The target was an acetyltransferase (GNAT) domain-containing protein from Proteiniborus ethanoligenes.

Target sequence: MLIARKAKDAKDNNEMLNILKQNYIDCNIENSSLSYIIEEDNNIIGGCNFYFIKDNAVINFLVIDKNKTGEKIGDGLLRAVLNYCLINGIKNAYFLGNNQYFIKKGFREEREFNKDVFEKTDKKSDTVLVCNIEKFLSKKCCP

Starting nanobody, numbered sequentially along the chain: QVQLQESGGGLVQPGGSLRLSCAASGTISRIPQIGWYRQAPGKERELVASIVQNGDINYAESVEGRFTISRDNVKNTLYLQMNSLKPEDTAMYYCRDISYGSWGQGTQVTVSS

All structures and binding effects described here came from computation rather than experiment.

The P32I mutant, in CDR1, was predicted to bind far more weakly than the starting design, the initial template. The proline had rested against the target's F52 and I90. Isoleucine would seem to suit these hydrophobic neighbors, but the mutant had no reliable pose to explain the loss.

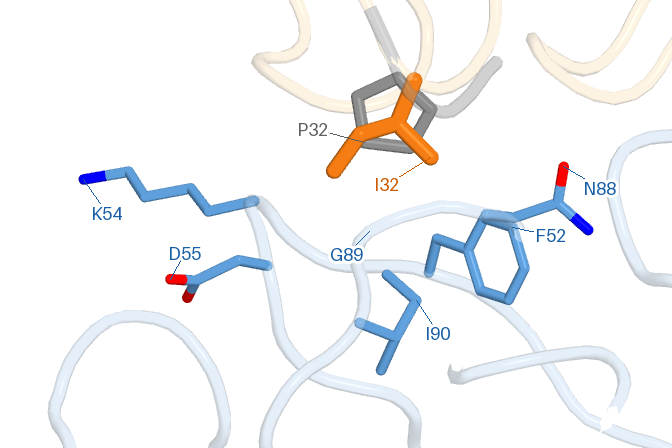
P32I overlaid on the template's pose near target F52 and I90, with the old side chain gray, the new one orange and target residues blue. Throughout, dashed lines are the polar contacts of just the one model drawn; the discussion ignores those that don't recur across predictions.

P32V+I98Y was also predicted to be strongly deleterious. Valine replaced the same proline, while a bulky tyrosine replaced a CDR3 residue that only grazed target S32. The complex could not be modelled with confidence, and neither change could be singled out.

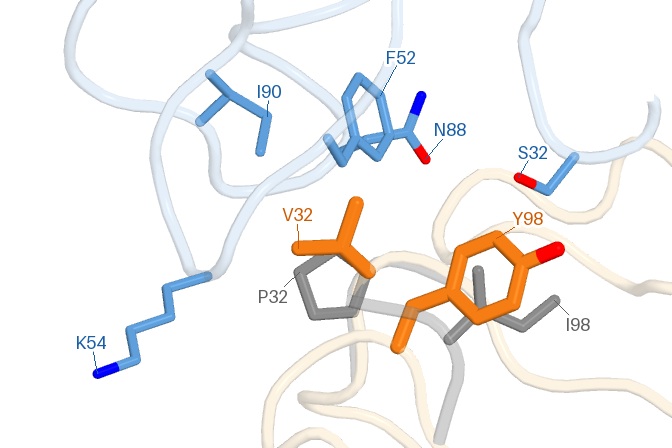
P32V+I98Y overlaid on the template's pose near target S32, F52 and I90.

With Q33N, predicted affinity decreased sharply. This CDR1 glutamine had hydrogen-bonded to the backbone of target S32. Asparagine keeps the amide but is one methylene shorter, so it may have fallen short, although no dependable pose confirmed this.

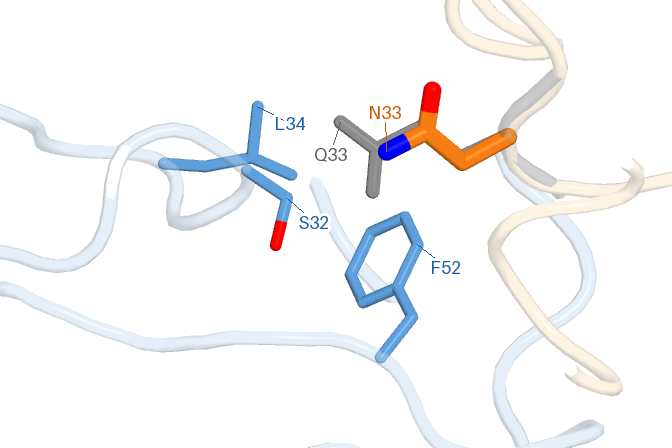
Q33N overlaid on the template's pose near target S32, L34 and F52.

I57T, in CDR2, was predicted to be beneficial and became the template. Isoleucine had scarcely reached target K6, whereas T57 hydrogen-bonded to it through its own backbone. Binder N54 also gained contact with target I87. Since the new bond came from the main chain, the smaller, polar side chain probably helped indirectly, by letting the loop settle.

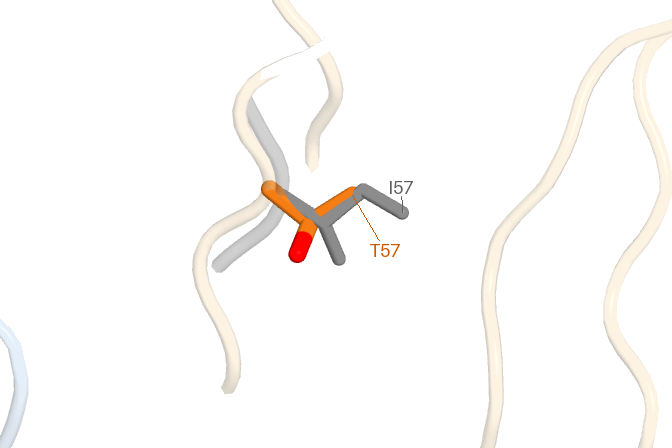
I57T in close-up, with no target residue near enough to be drawn.

The N58D+S99P mutant was predicted to bind much worse. In CDR2, N58 had hydrogen-bonded to target K6, and in CDR3, S99 had formed a backbone-to-backbone bond with target K54. Aspartate could in principle pair with lysine, but no credible pose emerged, and the loss went unexplained.

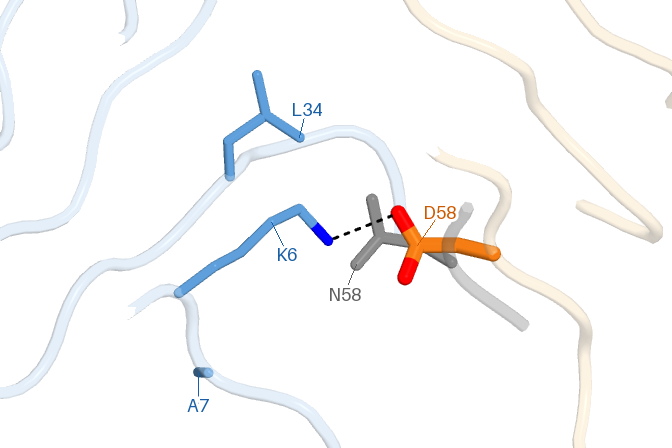
N58D near target K6, A7 and L34.

P32I+N54S caused a large decrease in predicted affinity and left the pose uncertain. Besides replacing the CDR1 proline, it shortened a CDR2 residue that had lain against I87 and N88 on a target helix, with its backbone bonded to N88. Because P32I had already fared poorly alone, this revealed little about serine.

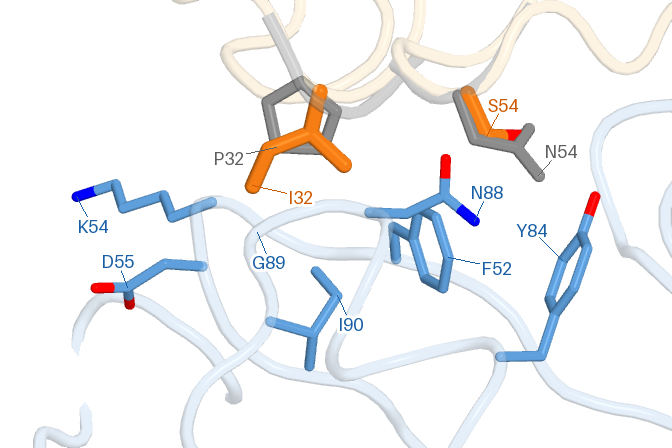
P32I+N54S overlaid on the template's pose near target F52, N88 and I90.

Q53R+Y100R was predicted to bind more tightly, and both changes entered the template. In CDR2, R53 kept the glutamine's packing and backbone bond with target N88 and also reached target G89. In CDR3, R100 lay against target K54 as the tyrosine had, while adding a salt bridge to target D55. Arginine offers a long aliphatic stem for packing and a charged tip for pairing, which plausibly explains the gain, though the two contributions were not separated.

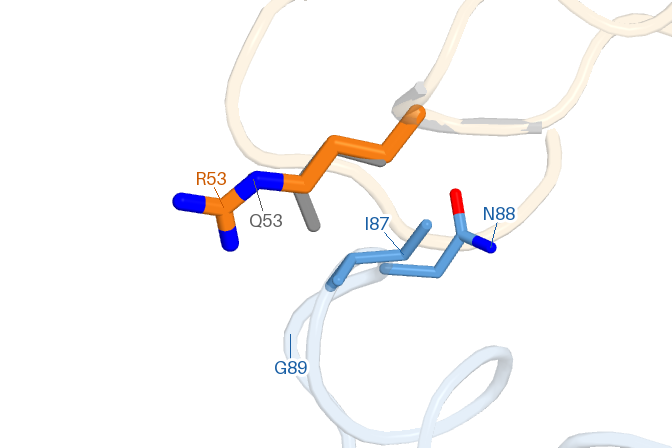
Q53R near target I87, N88 and G89.

N58R+S99K was predicted to be highly deleterious. N58 had bonded to target K6, while S99 had bonded to target K54 and by now also touched target F52. Both changes put positive charges near lysines, so repulsion was a likely cause, but no trustworthy pose was available to show it.

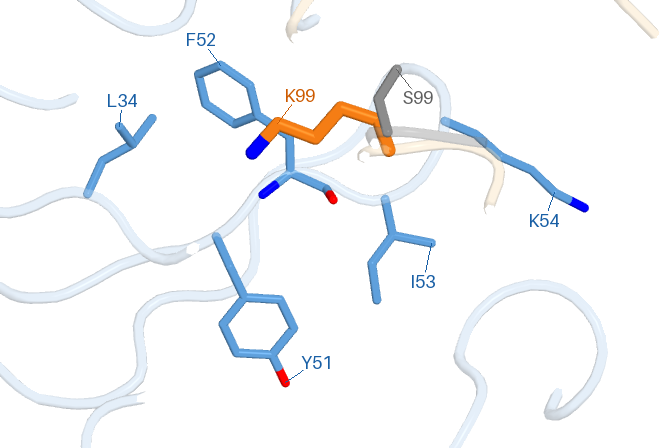
S99K overlaid on the template's pose near target F52, I53 and K54.

For Q33L+R53L, predicted affinity fell steeply, and the binder found no convincing placement. Leucine could not reproduce the side-chain bond from Q33 to target S32, and it shortened the residue that had spanned target N88 and G89. Together with Q33N, this suggested that position 33 needed both length and polarity, although R53L may have contributed.

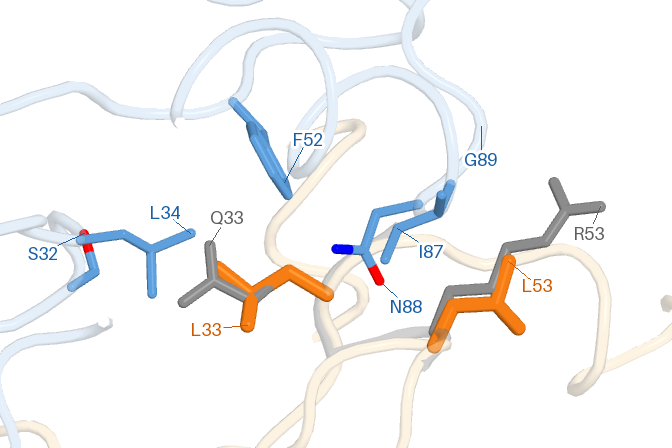
Q33L+R53L overlaid on the template's pose near target S32, N88 and G89.

D56P+R100E was predicted to bind far worse. In CDR2, D56 had touched target K6 and Y84 and hydrogen-bonded to the tyrosine, a bond that a proline ring cannot make. Glutamate at 100 reversed the charge that had paired with target D55. Either could have been responsible, as the resulting pose was too uncertain to interpret.

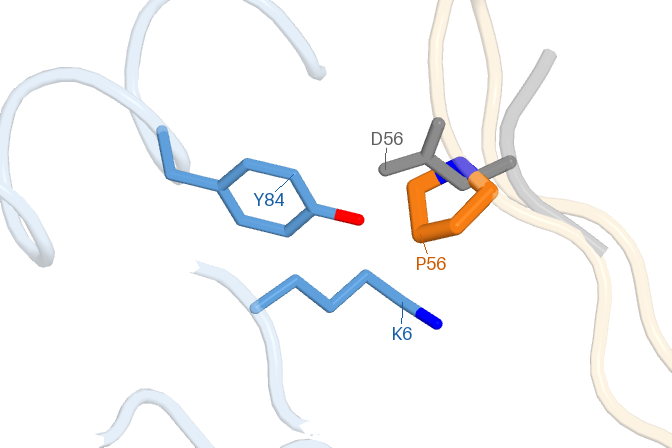
D56P overlaid on the template's pose near target K6 and Y84.

P32I+N58D+S99P increased predicted affinity and was carried forward as the template. I32 kept the proline's contacts with target F52 and I90, and D58 turned the hydrogen bond with target K6 into a salt bridge. P99 retained the backbone bond to target K54, presumably through its carbonyl, and packed along target F52, I53 and K54. Binder Q33 gained contact with target F52, and binder N54 exchanged target I87 for Y84, while R53 lost its backbone bond and its contact with target G89.

All three changes had appeared in mutants predicted to bind much worse. Their effect evidently depended on context, whether on one another or on the changes adopted since.

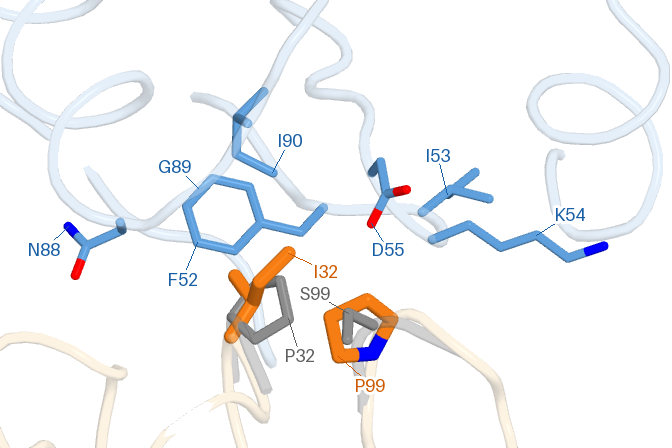
P32I+S99P near target F52, I53, K54 and I90.

The reversion I32P+T57I+R100Y was predicted to bind much more weakly. Proline still touched target F52 and I90, but I57 made no lasting contact, whereas T57 had a backbone bond, by this stage to target K8. Y100 lay against target I53 and K120, giving up the salt bridge to D55. Binder Q33 lost its hold on target S32 and F52, and binder N54 left target Y84. The loss of several polar anchors probably outweighed the tyrosine's new packing.

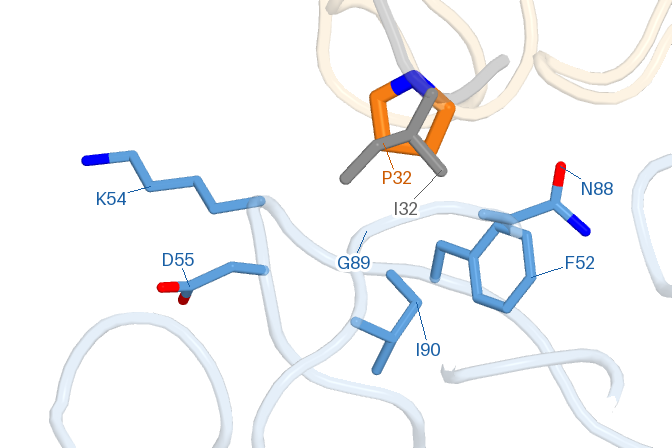
I32P near target F52, N88 and I90.

V52I+I98G+R100Y brought a large drop in predicted affinity. In CDR2, I52 added target F52 to the valine's contacts with L34 and N88, while G98 gave up a marginal contact with target S32. Y100 again forfeited the salt bridge, resting instead on target Y51, I53 and K120. Binder I32 reached target D55, but binder N54 and D56 stopped packing on target Y84, and Q33 on target F52. Extra hydrophobic contact apparently did not compensate, and glycine may also have loosened CDR3.

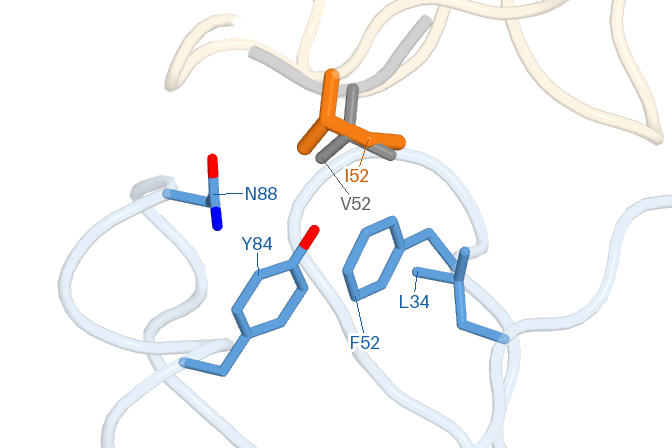
V52I near target L34, F52, Y84 and N88.

I98P+P99N was predicted to be strongly deleterious. P98 sat more closely against target S32 than isoleucine had. N99 hydrogen-bonded to the backbone of target F52 and still touched I53, but lost the backbone bond to K54 and the packing on F52 and K54. Although binder R53 gained a bond to the backbone of target N88, binder Q33, L47 and V52 lost contact with target F52, S32 and L34, respectively. Moving the proline by one position may have pulled CDR3 out of register.

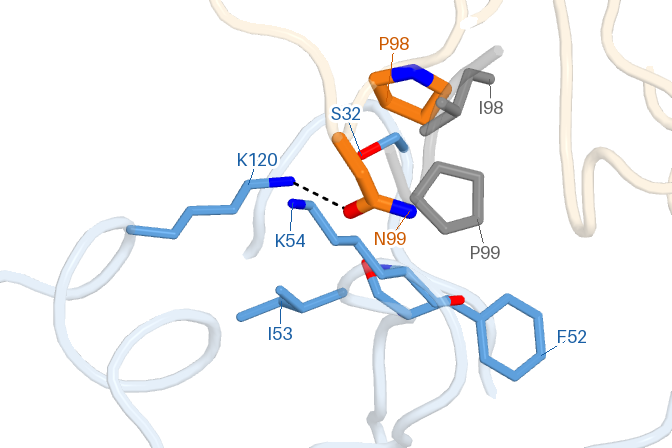
I98P+P99N near target S32, F52, I53 and K54.

The D56K+D58P+P99E mutant was predicted to bind far more weakly and had no well-defined pose. It removed both aspartates beside target K6, one bonded to target Y84 and the other forming the salt bridge, and introduced a potentially repulsive lysine. Glutamate also replaced the proline ring that had fitted along target residues 52–54. The individual costs could not be separated.

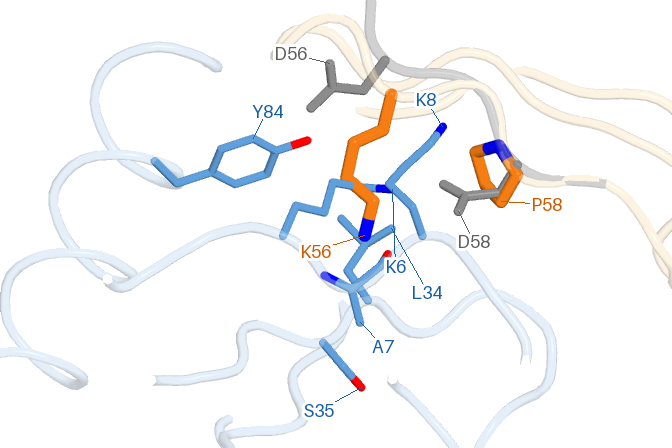
D56K+D58P overlaid on the template's pose near target K6, K8 and Y84.

The best design overall carried P32I+Q53R+I57T+N58D+S99P+Y100R. It was predicted to bind far more tightly than the starting nanobody, through a confidently modelled interface.

Final sequence: QVQLQESGGGLVQPGGSLRLSCAASGTISRIIQIGWYRQAPGKERELVASIVRNGDTDYAESVEGRFTISRDNVKNTLYLQMNSLKPEDTAMYYCRDIPRGSWGQGTQVTVSS

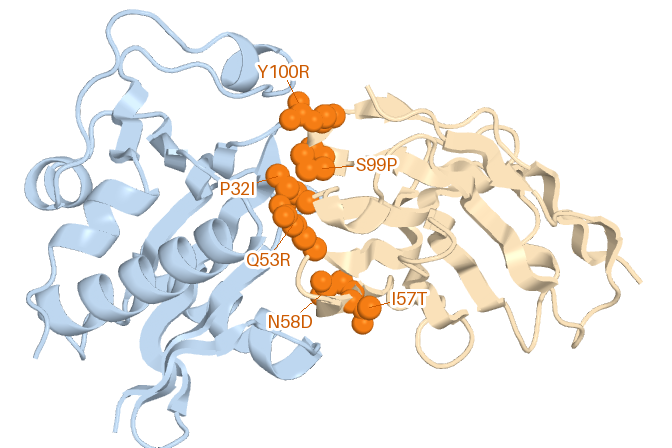
The final complex, with the target pale blue, the binder pale orange and the side chains that differ from the start as orange spheres.

For this target, the predictions favored a nonpolar center bordered by complementary charges. At the center, binder I32 covered target F52 and I90, binder V52 met target L34 and N88, and framework L47 rested on target N31 and S32. Position 33 favored glutamine, long and polar enough to bond to the backbone of target S32. In CDR2, R53 and N54 lay against target N88, a small polar T57 accompanied a backbone bond to target K8, and acidic D56 and D58 engaged target Y84 and K6. In CDR3, compact P99 fitted along target residues 52–54, and basic R100 paired with target D55.

The predictions argued against shortening binder residue 33 or making it nonpolar, placing positive charges near target K6 or at binder position 99, and losing the salt bridge to target D55. Most of these preferences came from combined changes, and the isoleucine at 32, aspartate at 58 and proline at 99 were favored only as a set, in a template that already held T57, R53 and R100.